How does a protein take hold of a patch that is both greasy and charged? The site in question, on an AefR-like transcriptional repressor from Chelatococcus asaccharovorans, set leucines and phenylalanines among glutamates, arginines and loops with exposed backbone. A binder had to cover the hydrocarbon without stranding the polar groups beside it. Ours was a nanobody of 125 residues, numbered sequentially along the chain and not by an antibody scheme. All the structures and outcomes here came from a structural model: they are plausible predictions that no experiment has checked.

The target: MFLQRAVIGVVPRFPAIGAAIFESGPRALTERLAKLLAEAHEAGRLRVANPALAAVQFLSIVRGDLDIRGLLLPATPPRRAEIDAQIEAAIELFLHFYGPSEP

The starting nanobody: QVQLVESGGGSVQAGGSLRLSCAASGTTSSLFAMGWFRQAPGKEREGVAALILVFEYTYYADSVKGRFTVSLDNAKNTVYLQMNSLKPEDTALYYCAAVNYYIRGPLDPSKYRYWGQGTQVTVSA

The predicted pose of the binder on its target:
């Protein structure tokens, strides 16, 4: 439940992820994201040597510990603000590493 | 090497809507972020909305959340700002800006390298 909430929470800001979830399911989400990252690399918008690995890394840092918290602490779900902050931090971390450098 | 041209400004009554456009040309394939900034008379330039191009990931100033929407037409290298429920305090010269490398704080005008000349938005009470 909470893993799905974290991933779905990125959908308004990353529409392509929403389409992948709708069309294909979790394994296909990773493959679709890898394709999007490869395209971004070819365009020069990111510097991604291994798109498949980067897709797994992105989804892992977005998920954080939300999955395990949902299973072990079902009576204390994370607040929306906490989920949003975690997603924003994950995106910043990812883009900091994979974004193009200042010349 | 990147040129930005804003359009769509004008005058509107409070509660009205406007749509700004920013067409990018030149070496646009490497752009990382594009954003909208505004400057009212006597005030400093402030971030309004921004978009990280690779994911169309968006940022908004608190004062415009729920009213303004930034979007990208990738085929046209054009970023839009849909402004709804306009208020007199939204009156300002609106600028489009872009940068071709990673930045932190996409609503910070000091982080942007390329700037348009601006388009005026006037909202009357």
């Amino acid at each position: 439940m909470f893993l799905q909430r974290a991933v779905i929470g990125v959908v308004p800001r990353f529409p392509a992820i929403g389409a992948a979830i709708f069309e294909s399911g979790p394994r296909a989400l990773t493959e679709r994201l890898a394709k999007l990252l490869a395209e971004a690399h070819e365009a020069g918008r990111l510097r991604v040597a291994n798109p498949a690995l980067a897709a797994v890394q992105f989804l892992s840092i977005v998920r954080g510990d939300l999955d395990i918290r949902g299973l072990l602490l079902p009576a204390t779900p994370p607040r929306r603000a906490e989920i949003d902050a975690q997603i924003e931090a994950a995106i910043e971390l990812f883009l900091h590493f994979y974004g193009p450098s200042e010349p | 090497q990147v040129q930005l041209v804003e359009s769509g400004g004008g005058s509107v009554q409070a509660g009205g809507s406007l749509r700004l456009s920013c067409a990018a040309s030149g070496t646009t394939s490497s752009l990382f972020a594009m954003g909208w900034f505004r400057q009212a008379p006597g005030k400093e330039r402030e971030g309004v909305a921004a978009l990280i191009l690779v994911f169309e990931y968006t940022y908004y100033a608190d004062s415009v959340k729920g009213r303004f929407t930034v979007s990208l037409d990738n085929a046209k290298n054009t970023v839009y700002l849909q402004m709804n429920s306009l208020k007199p305090e939204d009156t300002a010269l609106y600028y489009c800006a872009a940068v071709n490398y990673y930045i932190r704080g996409p609503l910070d005008p000091s982080k942007y390298r390329y700037w348009g000349q601006g388009t005026q938005v006037t909202v009357s009470a």

At the outset, the binder's CDR1 touched target R45, L95 and P100. CDR2 spread over a hydrophobic patch around target F14, L37 and F94, while CDR3 followed the target from E92 to P103. Each candidate was made from the best design so far, which we will call the template, and was compared with it.

## Candidate 1: Y101H and R113V

Two changes in CDR3, Y101H and R113V, ranked worse than the template. Binder Y101 had lain against target S101, E102 and P103, and binder R113 had formed a salt bridge with E102. The model could not place the candidate reliably. A smaller ring and a missing charge may both have loosened the hold on this loop.

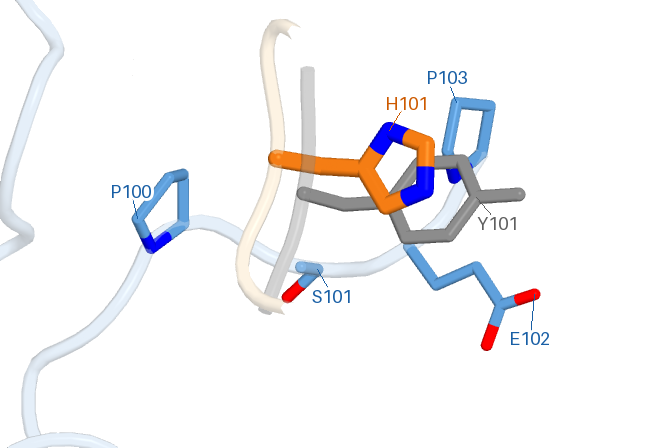
Y101H beside target P100 to P103, with the old side chain gray, the new one orange and the target's residues blue. Dashes in these pictures mark polar contacts in a single prediction; only those that persist from model to model count as bonds in the text.

## Candidate 2: F55I and Y59D

F55I with Y59D, both in CDR2, scored far below the template. Binder F55 had nestled among target F14, L37, F94 and L95, whereas Y59 only grazed target E88. No dependable pose emerged. Isoleucine is hydrophobic but lacks a ring's broad face, and aspartate may have been repelled by the glutamate.

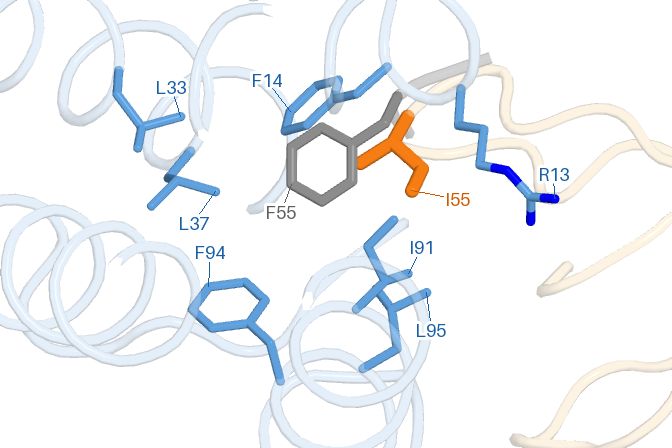
F55I among target F14, L37, F94 and L95.

## Candidate 3: F55T and Y101Q

Pairing F55T with Y101Q was computed to be strongly unfavorable. This exchanged the binder's aromatic rings for polar groups at both the hydrophobic patch and the target's S101 to P103 loop. Lost packing was a likely cause, though the binding geometry was left uncertain.

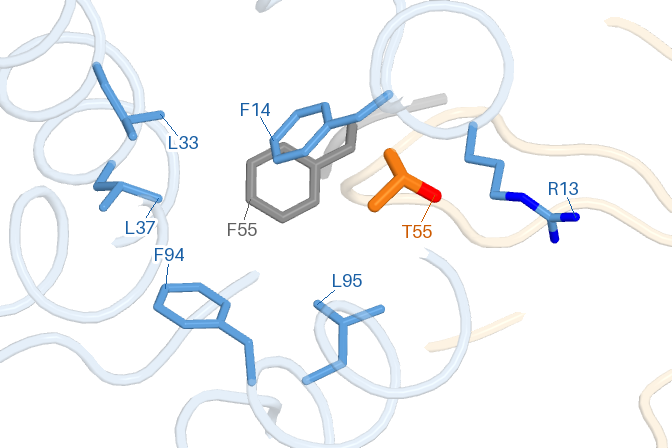
F55T with target F14, L37, F94 and L95.

## Candidate 4: F55V and Y101R

With F55V and Y101R, the nanobody was much less likely to bind, by the model. Valine probably fell short of filling the space by target F14 and F94. Arginine could in principle have paired with target E102, but no convincing complex appeared.

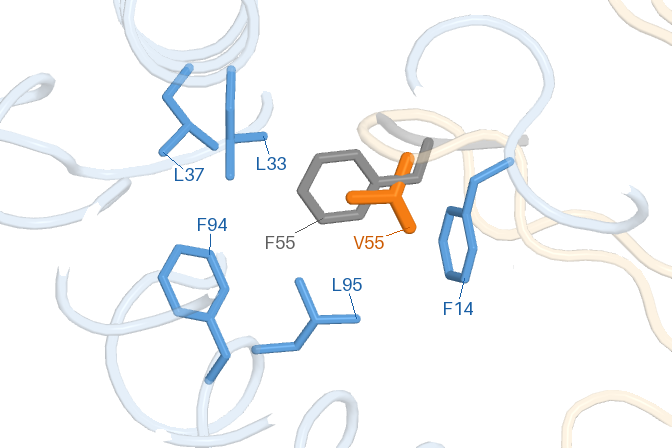
F55V next to target F14, L37, F94 and L95.

## Candidate 5: I52S and L53A

The CDR2 changes I52S and L53A ranked far worse. Binder I52 had rested on target L95, and L53 on target R45, whose chain offers hydrocarbon as well as charge. Shortening both presumably removed useful packing, though the pose was too uncertain to show it.

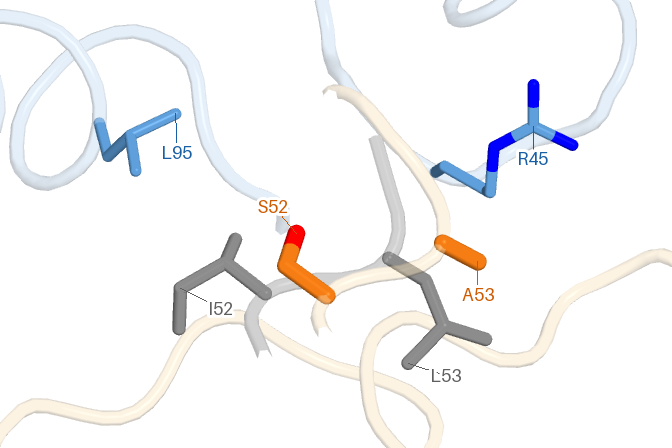
L53A and I52S with target R45 and L95.

## Candidate 6: L53I

L53I alone scored above the template. Isoleucine leaned on target R45 just as leucine had. Elsewhere, binder S29 gained a backbone hydrogen bond to R45 and E56 met target P15, while F32 left target P100. Branching closer to the backbone may have settled the neighboring loops. This candidate became the template.

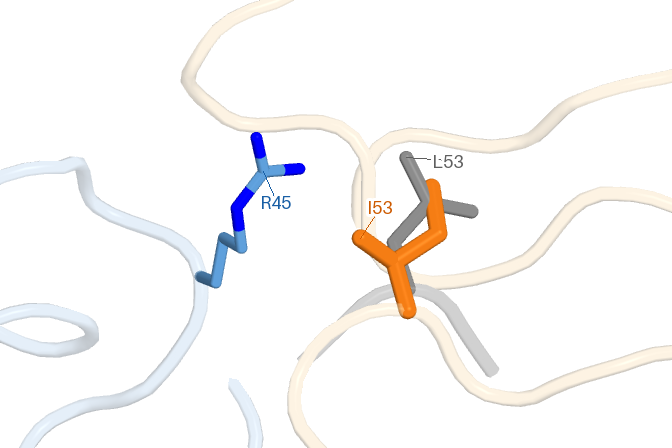
L53I beside target R45.

## Candidate 7: F55R, Y101V and R104Y

Together, F55R, Y101V and R104Y were computed to be highly unfavorable. In the template, binder F55 sat in the hydrophobic patch, Y101 hydrogen-bonded to target E102, and R104 formed a salt bridge with target E92. The candidate had no trustworthy pose. Burying a charge among leucines is costly, but the other changes could also have contributed.

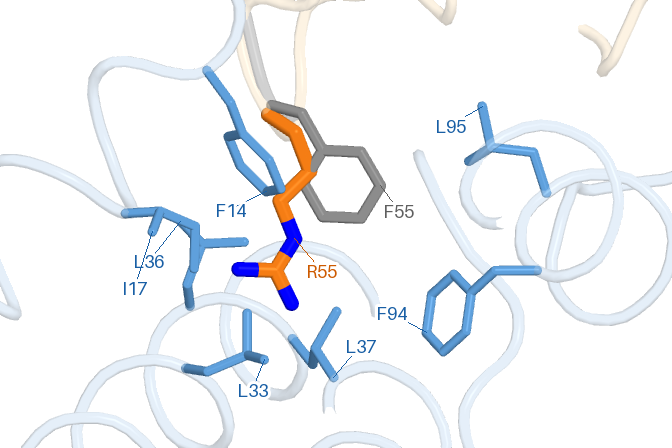
F55R, laid onto the earlier design's pose, among target F14, L36, L37, F94 and L95.

## Candidate 8: Y102R

Y102R, in CDR3, ranked about level with the template. Tyrosine had hydrogen-bonded to target E92 and packed against L95, H96 and G99. Arginine gave up E92 and L95, instead hydrogen-bonding to target S101 and the backbone of H96 and G99. The backbone bond with target P100 survived. It looked like an even trade, and the template stayed.

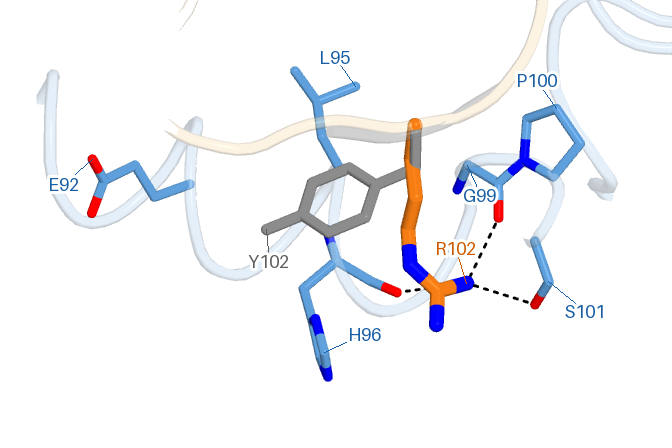
Y102R with target E92, L95, H96 and G99 to S101.

## Candidate 9: E56G and Y102D

E56G combined with Y102D scored far lower. Binder E56 had touched target P15, and glycine left no side chain to do so. Aspartate at binder position 102 was short and risked repulsion from target E92. Both explanations remained guesses, since the model settled on no clear arrangement.

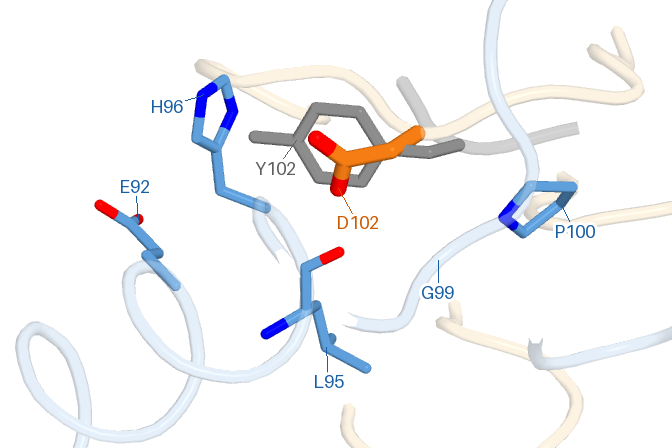
Y102D near target E92, L95, H96 and P100.

## Candidate 10: F55T and Y59K

F55T and Y59K made binding far less likely, by the model. Binder Y59 had brushed target R13 and E88, so lysine faced charges of both signs. Threonine again took the ring out of the hydrophobic patch, and again the placement was unreliable.

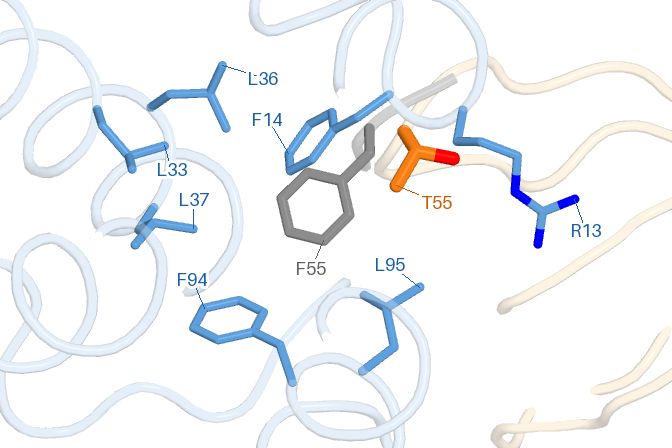
F55T amid target F14, L36, L37, F94 and L95.

## Candidate 11: Y59S

By itself, Y59S ranked worse. Serine still grazed target R13 but no longer reached E88, and binder F32 shifted from target L95 to P100. Such faint contacts explained little, though the tyrosine may have helped support CDR2.

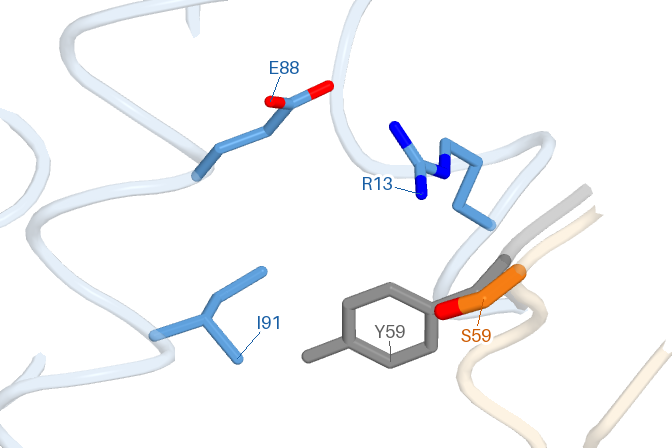
Y59S near target R13, E88 and I91.

## Candidate 12: L31I

The CDR1 change L31I scored about the same as the template. This position hydrogen-bonded to target R45 through its backbone, which isoleucine did equally well. Binder S30 lost touch with target G44 at no evident cost. The change was not kept.

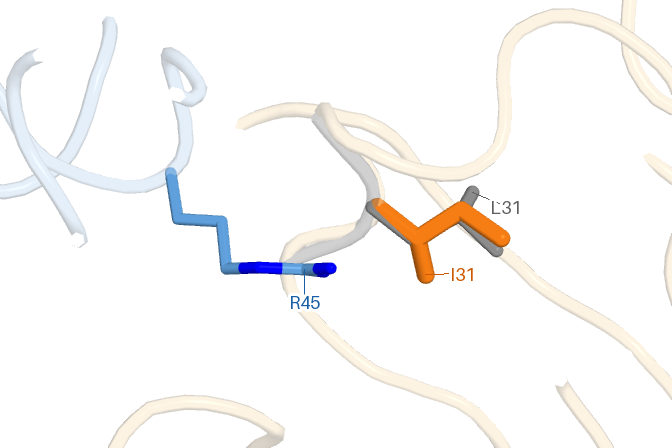
L31I alongside target R45.

## Candidate 13: S30T, F32I and R104N

The trio S30T, F32I and R104N was computed to be favorable. Binder T30 stayed on target G44, and I32 met target R45 and P100 where phenylalanine had met L95. N104 gave up the salt bridge and hardly reached target E92.

CDR2 also resettled: F55 gained target L33 and I91, and Y57 gained I87, while I52, V54 and F55 lost L95, A40 and L36, respectively. The repacking may have outweighed the lost charge pair, but no single change could be credited. All three entered the template.

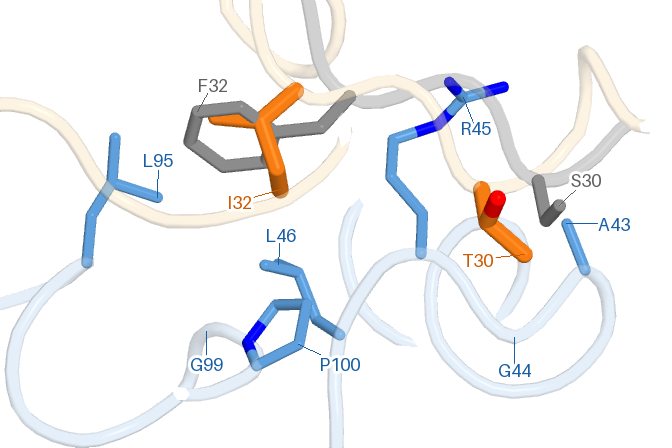
F32I and S30T with target G44, R45, L95 and P100.

## Candidate 14: I53K and E56L

I53K plus E56L ranked far below the new template. Lysine put a positive charge near target R45, where isoleucine had packed, while position 56 made no lasting contact before or after. Binder L31 lost its hydrogen bond to R45, and Y102 its bond to target E92. Repulsion was the most natural reading.

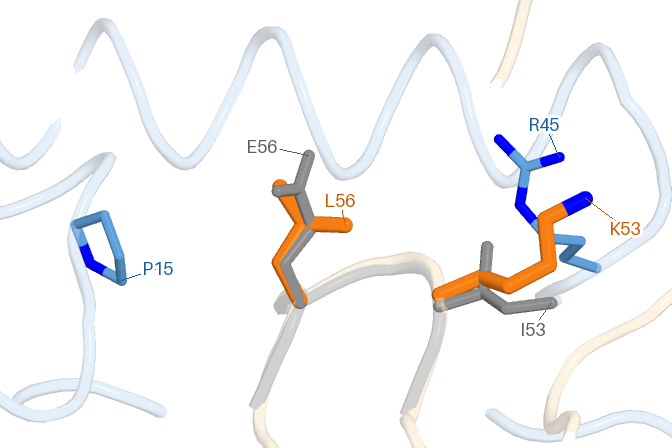
I53K and E56L with target P15 and R45.

## Candidate 15: I32N and Y57R

For I32N with Y57R, the computed effect was very unfavorable. Binder N32 traded packing on target R45 and P100 for a hydrogen bond to R45's backbone. R57 kept tyrosine's contacts with target I87 and I91, turned its hydrogen bond with E88 into a salt bridge, and bonded to G9's backbone. However, binder F55 lost target L33, and Y102 lost E92 and H96. New polar bonds, which must compete with water, apparently did not repay those losses.

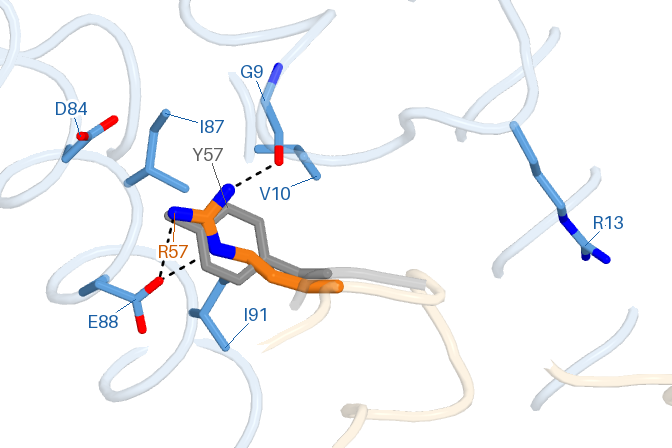
Y57R among target G9, I87, E88 and I91.

## Candidate 16: I53N and Y102G

I53N and Y102G left the nanobody less likely to bind, by the model. Binder N53 still touched target R45. G102 kept the backbone bond with target P100 but shed the side-chain contacts with E92, L95 and H96. That missing bulk may have mattered, as may the added polarity at position 53.

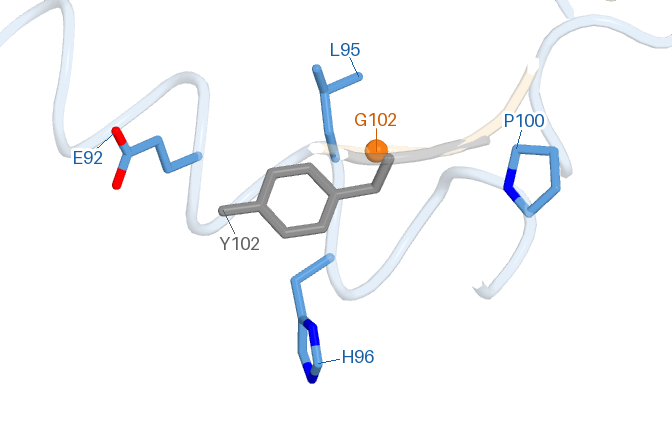
Y102G with target E92, L95, H96 and P100.

## Candidate 17: V54I and Y102R

V54I together with Y102R ranked better. Binder I54 packed against target L37, where valine had touched L46. R102 left target E92 and L95 to lie along H96 and G99 to S101, hydrogen-bonding to H96's backbone and keeping the bond with P100. Binder I32 and I52 took up L95 and N104 met E92, although I32 and I53 left R45 and S29 lost a bond to A43.

Y102R alone had been neutral, but on an earlier template, so the gain could have come from V54I, the pairing or the altered surroundings. Both changes were kept.

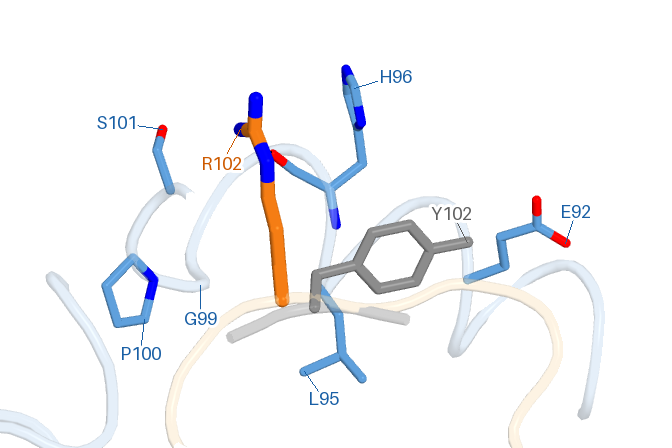
Y102R along target H96 and G99 to S101.

## What the target asked for

Candidate 17 was the best overall, carrying S30T, F32I, L53I, V54I, Y102R and R104N. It ranked far better than the start, with a confidently predicted interface.

Its sequence: QVQLVESGGGSVQAGGSLRLSCAASGTTSTLIAMGWFRQAPGKEREGVAALIIIFEYTYYADSVKGRFTVSLDNAKNTVYLQMNSLKPEDTALYYCAAVNYRINGPLDPSKYRYWGQGTQVTVSA

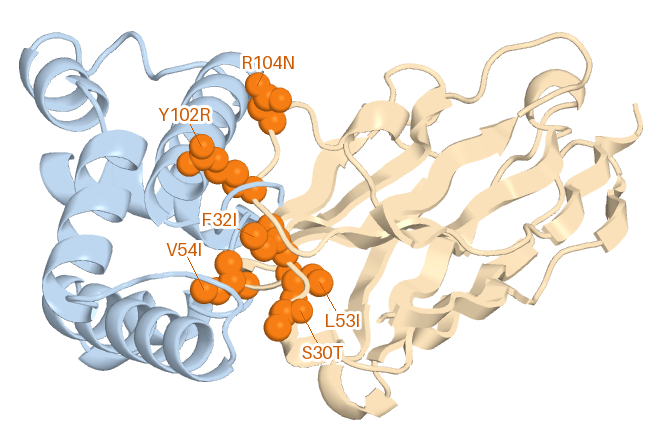
The final complex, with the target pale blue, the binder pale orange and side chains that differ from the start as orange spheres.

The predictions favored a hydrophobic center, with binder F55 against target F14, F58, I91 and F94. Every candidate replacing that ring fared much worse, though each carried other changes too. Around it, they favored isoleucines at binder positions 32, 52, 53 and 54, which between them covered target L95, P100 and L37.

At the rim, the preferred design kept tyrosines at binder positions 57 and 59 by target E88, and at 101 along target S101 to P103. Position 102 suited a large hydrogen-bonding side chain, tyrosine or arginine. Backbone bonds tied binder positions 29 and 31 to target R45, and 102 to P100, while the salt bridge to E92 was dispensable in the combination that worked.

The predictions argued against small or charged replacements in the hydrophobic center, positive charge beside target R45, negative charge near E88 or E92, and giving up close packing merely to add a polar bond.